The target is a PIN domain-containing protein from Pseudomonadota.

Target sequence: MQNYPNIKLLLDTHVFLWLMNGENELSIKAKEILEQSLIDGSVAISAISLWEISMLHARERILLNQPCLTWIKRSLEAPGITLYPLTPEVTVESTSLPGGFHGDPADRIIVATARVLGIPLITRDQKILDYGKDNYLHCIKA

Starting minibinder: MPRKLTPEEEMLVAPQLKILGVDPDSPEAEFAKRFIAKMGENGNKAAKNPEVLKMFLKAWKKRQ

The two are predicted to dock like this:
Amino acid sequence: MQNYPNIKLLLDTHVFLWLMNGENELSIKAKEILEQSLIDGSVAISAISLWEISMLHARERILLNQPCLTWIKRSLEAPGITLYPLTPEVTVESTSLPGGFHGDPADRIIVATARVLGIPLITRDQKILDYGKDNYLHCIKA
Amino acid sequence: MPRKLTPEEEMLVAPQLKILGVDPDSPEAEFAKRFIAKMGENGNKAAKNPEVLKMFLKAWKKRQ
Repeated sequence: MQNYPNIKLLLDTHVFLWLMNGENELSIKAKEILEQSLIDGSVAISAISLWEISMLHARERILLNQPCLTWIKRSLEAPGITLYPLTPEVTVESTSLPGGFHGDPADRIIVATARVLGIPLITRDQKILDYGKDNYLHCIKA
Repeated sequence: MPRKLTPEEEMLVAPQLKILGVDPDSPEAEFAKRFIAKMGENGNKAAKNPEVLKMFLKAWKKRQ
């Protein structure tokens, strides 16, 4: 049984990739929120995001510069980041999202995770940002 | 399982420590070196981005 003490911010897959690869893609506001949440130890990444990274790497859509499993394990050792699992609650929520969300399965799981935990999701995905405008979750534009 | 930094990795980390004002003999510097070695082993951009290093250094320090 894993303990998830104080998760307050969820990262979309591309935000996690940018962060761990040191890319300068985040807005100033997103950086400030992310920095504070890392200090508080309150940042999570969904297990489905790891699957997405592995798929992107396997399909040569991203370059990791080390073996994919090594990259993932090392990235999860970063201070302030917690891996959140695909729980029964998230699983069911992902197939019953209100308002007709039209994202792919991974997007649905990430959105469902934020909704179940009641926390903001930091993302640049416009479909997810639009869903947040309808108040189905709190989004922070990356 | 932190490993010893290569001379090349040491040269990558020193400018970041200077930008961040971190004493090179401090525990903060040791963390920064190990973090950069993990993320910089394949020429990663994190070794050249002090904002990212700063975020994780602060997070690590809170847990000391």

Every structure and binding outcome here is a computed prediction, with no experimental measurement behind it.

The first design gives the binder methionine in place of Glu41 and phenylalanine in place of both Lys58 and Ala59. Glu41 grazes target Gln66, Lys58 forms a salt bridge with target Glu35 and leans on Ile39, and Ala59 nestles against target Leu38 and Pro79. Versus the starting binder, the variant is predicted to bind much more weakly. No reliable binding pose emerges; lost charge pairing and crowding at position 59 are plausible causes.

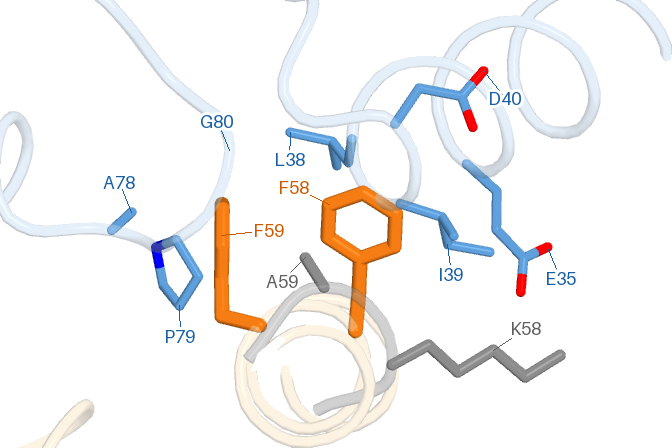
Phe58 and Phe59 overlaid on the earlier pose near target Glu35, Leu38 and Pro79, with old side chains gray, new ones orange and target residues blue. These views use one predicted model apiece and draw its polar contacts as dashes; the text counts only contacts that most of the models share.

Next come asparagine in place of Lys38, tryptophan in place of Lys45 and methionine in place of Ala59. Lys38 lies against target Arg74 and pairs with Glu77, while Lys45 rests on target Asn21. Grafting these onto the starting binder greatly loosens its predicted grip. The pose is uncertain, and again a salt bridge partner is removed as Ala59 grows.

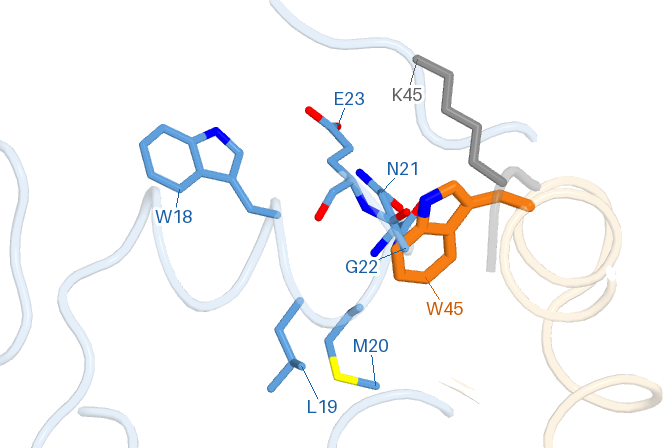
Trp45 overlaid on the earlier pose near target Asn21 and Gly22.

Glycine in place of Lys45, on its own, removes the loop side chain that meets target Asn21. This binder is predicted to bind more strongly and becomes the running best. Gly45 only brushes target Met20, Asn21, Gly22 and Asn65, so the benefit may come from a backbone freer to settle against the surface.

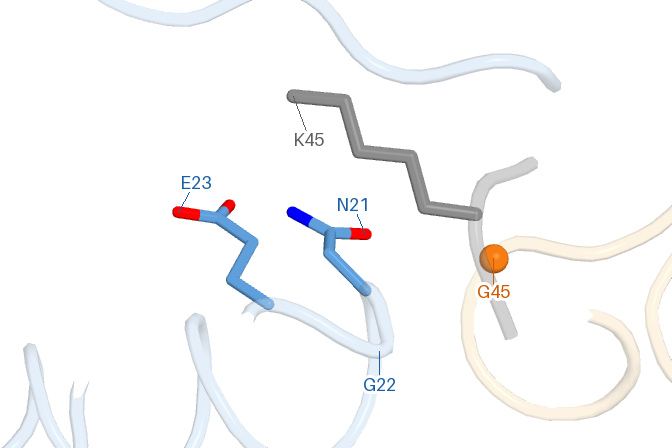
Gly45 beside target Asn21, Gly22 and Glu23.

Valine in place of Arg63 alters a third-helix residue that hydrogen-bonds to the backbone of target Leu38. The modelled complex holds less tightly than the running best. Val63 makes no lasting contact, probably because it has neither arginine's reach nor its hydrogen-bond donors.

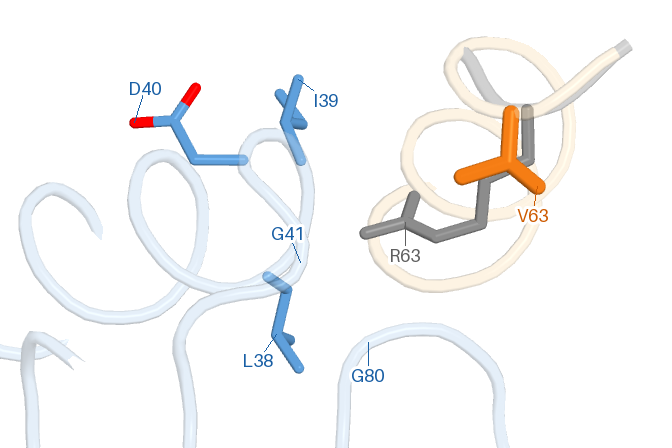
Val63 near target Leu38 and Gly41.

Another design has proline in place of Gly40, which skims target Gln66, and arginine in place of Phe56, which sits among target Leu19, Met20, Leu38, Ala78, Pro79 and Ile81. Predicted affinity is far lower. The binder adopts a different pose, with Pro40 against target Glu93, Arg115 and Val116, and Arg56 hydrogen-bonding to target Gly132, Asn135 and His138. The original hydrophobic pocket likely cannot accommodate a charge.

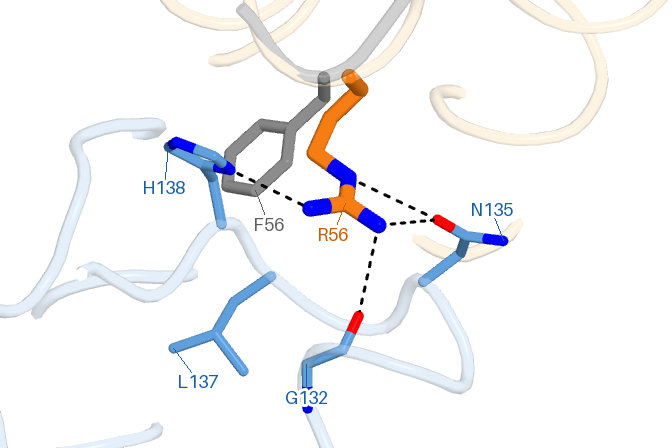
Arg56 near target Gly132, Asn135 and His138, with the old binder overlaid on the new pose.

Now take serine in place of Ala46, asparagine in place of Lys54 and leucine in place of Ala59. Ala46 touches target Met20, Lys54 has no regular partner, and Ala59 faces target Leu38 and Pro79. Versus the running best, expected binding is much weaker. The model cannot place the binder reliably, perhaps because even leucine is too large at 59.

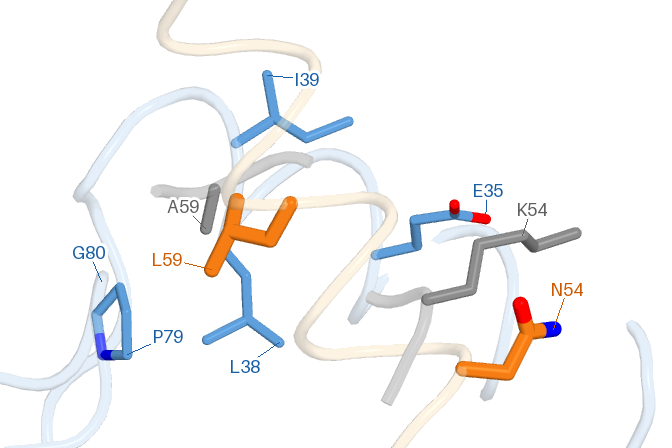
Leu59 and Asn54 overlaid on the earlier pose near target Glu35, Leu38 and Pro79.

The next substitutions are isoleucine in place of Phe35, methionine in place of Lys58 and tyrosine in place of Lys62. Phe35 grazes target Ala78, both lysines touch target Ile39, and Lys58 also pairs with target Glu35. Together they sharply loosen the predicted grip. Met58 and Tyr62 still meet target Ile39 and Ile35 reaches target Pro79, but the salt bridge is gone. Binder Glu41 and Asn42 gain contacts, while Phe31, Lys38 and Met39 lose some. Hydrophobic contact may be a poor trade for the charge pair.

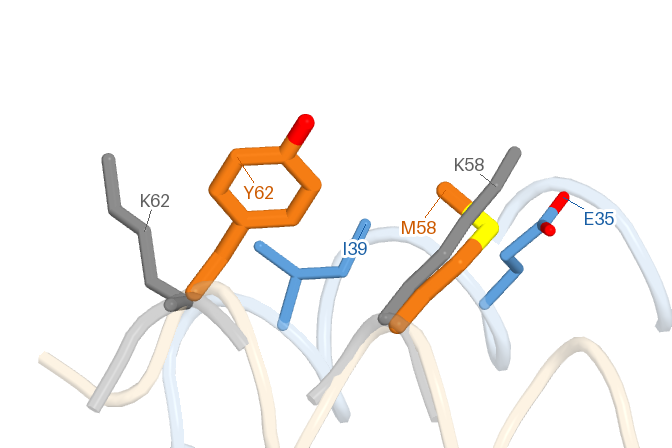
Met58 and Tyr62 near target Glu35 and Ile39.

Consider leucine in place of Met39, glutamate in place of Asn44 and phenylalanine in place of Met55. Met39 touches target Met20, Arg74 and Gln66, Asn44 brushes target Asn65, and Met55 lies along target Lys31, Glu35 and Leu38. This binder is computed to bind far more weakly, without a dependable pose. Branched or rigid side chains may fit poorly where flexible methionines sat.

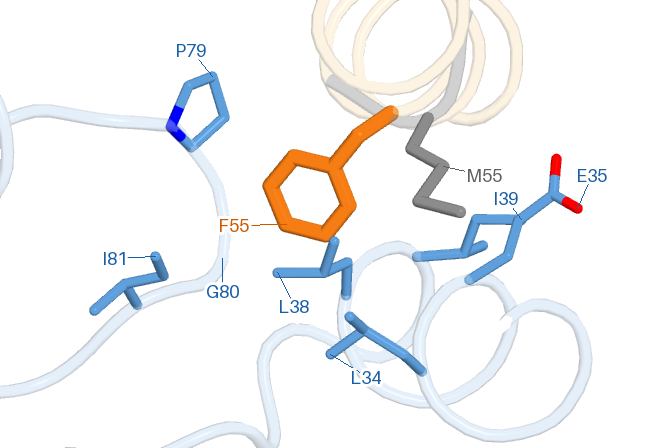
Phe55 overlaid on the earlier pose near target Leu34, Glu35 and Leu38.

The following design carries isoleucine in place of Ala46, glutamine in place of Asn49 and glutamate in place of Phe56. Ala46 meets target Met20, Asn49 hydrogen-bonds to target Gly22 and Asn24, and Phe56 fills the hydrophobic pocket. The predicted complex is much less tight, and its arrangement is unresolved. Burying a carboxylate in that pocket would probably be costly.

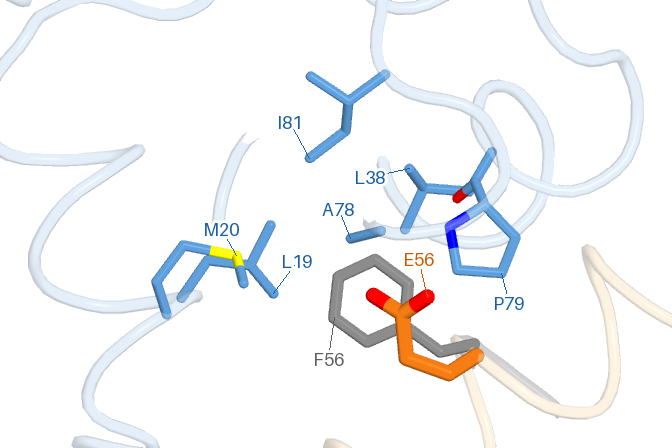
Glu56 overlaid on the earlier pose among target Leu19, Met20, Leu38 and Ile81.

Lysine in place of Ala59 comes with asparagine in place of Arg63, changing two residues that contact target Leu38. Computed affinity is much lower. No trustworthy pose appears, plausibly because lysine crowds a nonpolar spot and asparagine falls short of arginine's hydrogen bond.

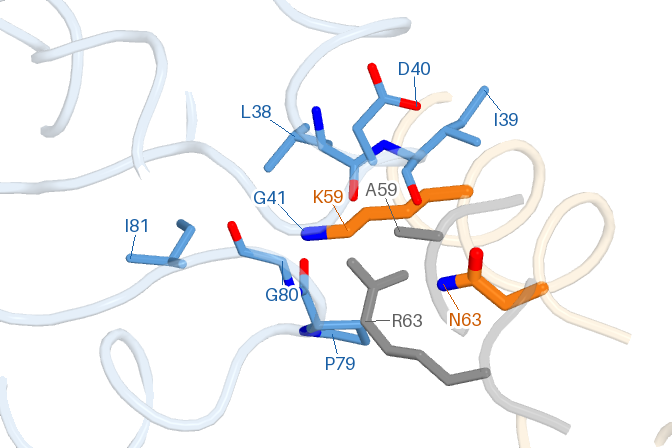
Lys59 and Asn63 overlaid on the earlier pose near target Leu38 and Pro79.

Proline in place of Gly45, which skims the target around Asn21, is paired with isoleucine in place of Leu57, which has no stable target contact. Versus the running best, the variant is predicted to bind more weakly. Pro45 rests on target Asn21 and binder Phe35 gains target Ala78, but binder Ala46 leaves target Met20. Proline may stiffen the loop in an unhelpful shape.

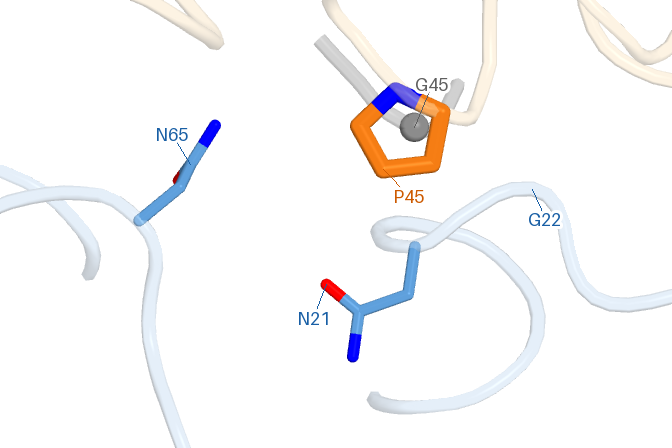
Pro45 near target Asn21, Gly22 and Asn65.

Then comes tyrosine in place of each of Phe31, Gly43 and Lys54. Phe31 lies on target Pro79, Gly43 grazes target Asn65, and Lys54 has no steady partner. Adding these loosens the modelled grip. Tyr31 and Tyr43 make no sustained contact, and Tyr54 only brushes target Glu35. Binder Glu41 picks up target Gln66, which perhaps fails to offset losing Pro79.

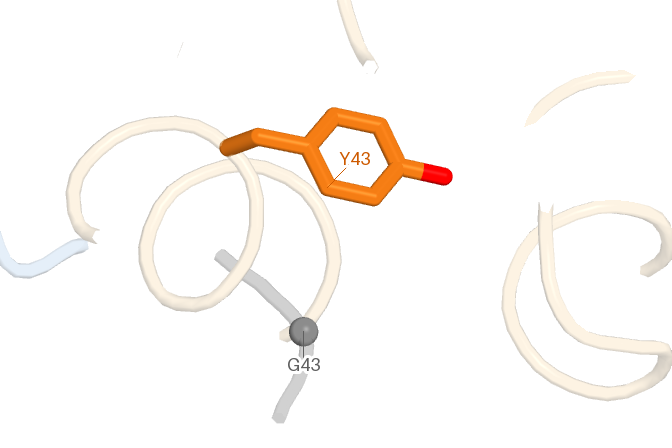
Tyr43, with the old binder overlaid on the new pose and no target residue close enough to draw.

Next are aspartate in place of both Val13 and Asn49, and lysine in place of Met55. Val13 is off the interface, Asn49 bonds to target Gly22 and Asn24, and Met55 covers target Lys31, Glu35 and Leu38. This binder is expected to bind far more weakly, and its pose is unclear. A charge beside target Leu38 is one suspect, though either aspartate could contribute.

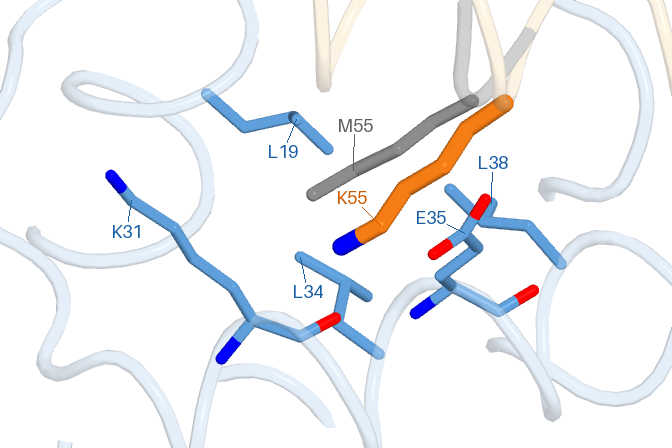
Lys55 overlaid on the earlier pose near target Lys31, Glu35 and Leu38.

Leucine in place of Gln16 and alanine in place of Glu41 change a first-helix residue with no regular target contact and a loop residue that grazes target Arg74. The complex is predicted to hold more tightly, and both substitutions join the running best. Neither new residue steadily touches the target, and binder Met39 loses target Met20, so the contacts don't explain the gain.

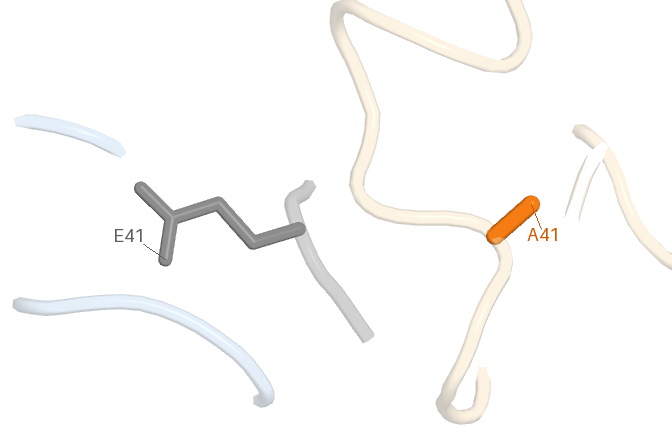
Ala41, with the old binder overlaid on the new pose and no target residue near enough to show.

Isoleucine in place of Lys38 is combined with proline in place of Gly45. Lys38 contacts target Arg74 and pairs with Glu77, while Gly45 hovers near target Asn21. Predicted affinity is lower. Ile38 still touches target Arg74 and makes a backbone hydrogen bond to Gln66, but cannot form the salt bridge. Binder Met1 and Arg3 gain contacts, while Met39 loses target Arg74. Ala46 again leaves target Met20, suggesting that proline disturbs its neighbor.

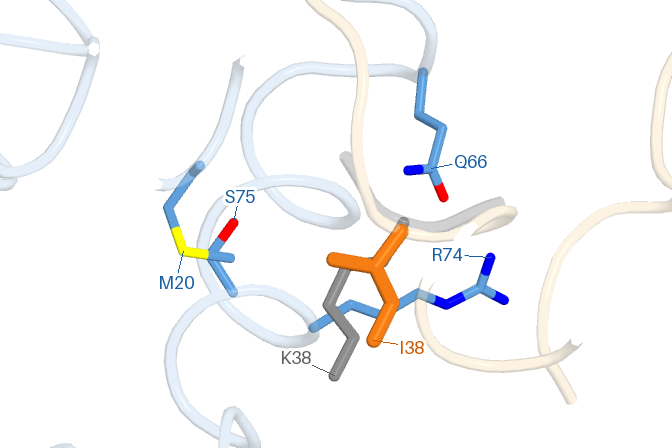
Ile38 near target Gln66 and Arg74, with the old binder overlaid on the new pose.

Another design uses valine in place of Lys48, glycine in place of Met55 and methionine in place of Lys58. Lys48 has no consistent partner, Met55 spans target Lys31, Leu34, Glu35 and Leu38, and Lys58 pairs with target Glu35. Versus the running best, computed binding is much weaker, with no convincing pose. Glycine likely leaves a gap and destabilizes the helix, on top of the missing charge pair.

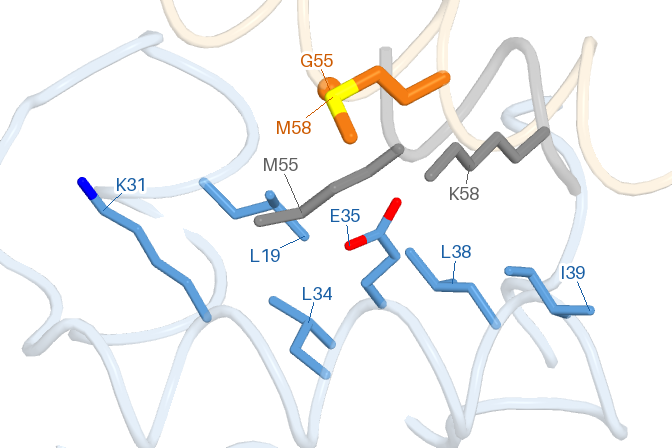
Gly55 and Met58 overlaid on the earlier pose near target Leu34, Glu35 and Ile39.

Aspartate in place of Glu51, glutamine in place of Met55 and methionine in place of Lys58 all face the same target helix. Glu51 and Lys58 form salt bridges with target Lys31 and Glu35, with Met55 nestled between them. Grafting these on greatly loosens the predicted grip and leaves the pose in doubt. Aspartate may be too short, glutamine too polar, and methionine unable to replace the charge.

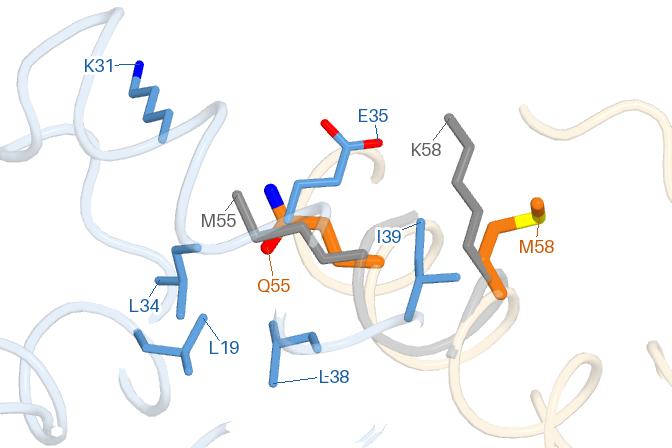
Gln55 and Met58 near target Lys31, Glu35 and Leu38.

Now try proline in place of Lys38 and lysine in place of both Asn44 and Met55. Lys38 engages target Arg74 and Glu77, Asn44 skims target Asn65, and Met55 lies against the helix bearing target Leu34 and Leu38. This binder is predicted to bind far more weakly, with no reliable placement. Proline could distort the second helix, while Lys55 again brings charge to a partly hydrophobic surface.

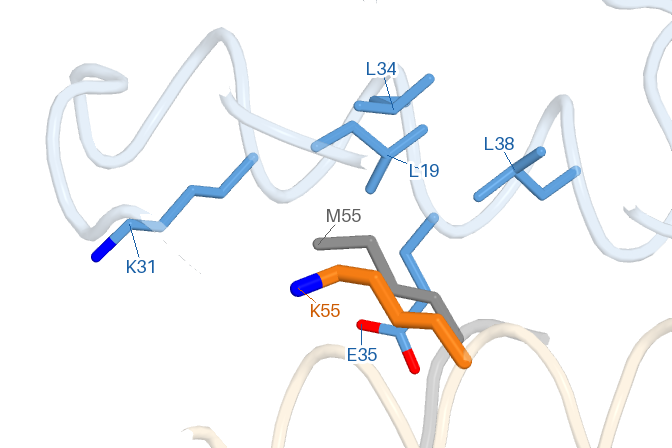
Lys55 near target Lys31, Leu34 and Leu38.

Alanine in place of Pro15, valine in place of Ile36 and arginine in place of Lys54 change residues with no sustained target contact, one in each helix. The modelled complex holds much more tightly, and all three substitutions are kept. Ala15 and Val36 stay off the target, while Arg54 forms a salt bridge with target Glu35. In the loop, binder Asn44 gains target Asn21 and Leu63, and Lys48 hydrogen-bonds to the backbone of target Asn21, though Asn49 loses its bond to target Gly22. Arginine's reach may help, as may alanine's preference for helices, but their effects cannot be separated.

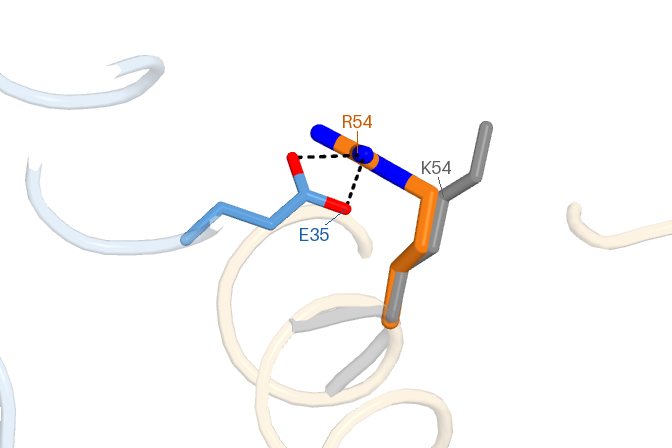
Arg54 beside target Glu35.

That design is the overall best, carrying Ala15, Leu16, Val36, Ala41, Gly45 and Arg54. It has a confidently modelled interface and is predicted to bind far better than the start.

Final sequence: MPRKLTPEEEMLVAALLKILGVDPDSPEAEFAKRFVAKMGANGNGAAKNPEVLRMFLKAWKKRQ

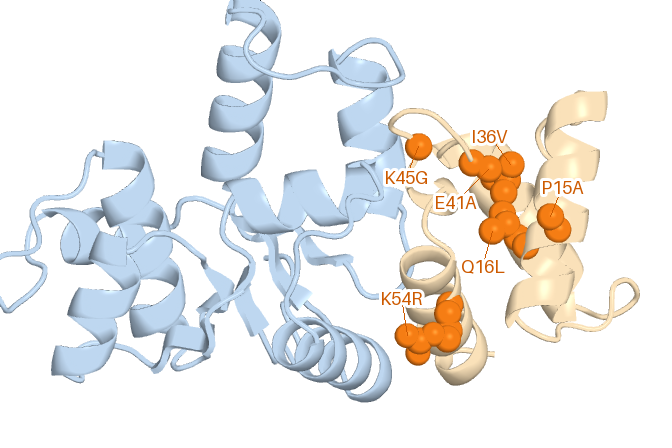
The whole final complex, with the target pale blue, the binder pale orange and side chains that differ from the start as orange spheres.

For this target, the predictions favor a hydrophobic center on the binder's third helix: Phe56 in the pocket around target Leu19, Met20 and Ile81, flexible Met55 beside it, and small Ala59 against target Leu38 and Pro79. Binder Phe31 and Trp60 also cover that proline. Around this center, they favor long charged side chains: Glu51 for target Lys31, Arg54 and Lys58 for target Glu35, Lys38 for target Glu77, and Arg63 for the target backbone at Leu38. The loop does best with glycine at 45 and with Ala46 against target Met20.

The predictions argue against charge at 56, replacing Met55, bulk at 59, proline at 45, and giving up the salt bridges or Arg63. Only the preferences for Gly45 over lysine and Arg63 over valine rest on single substitutions; the others are inferred from combined changes.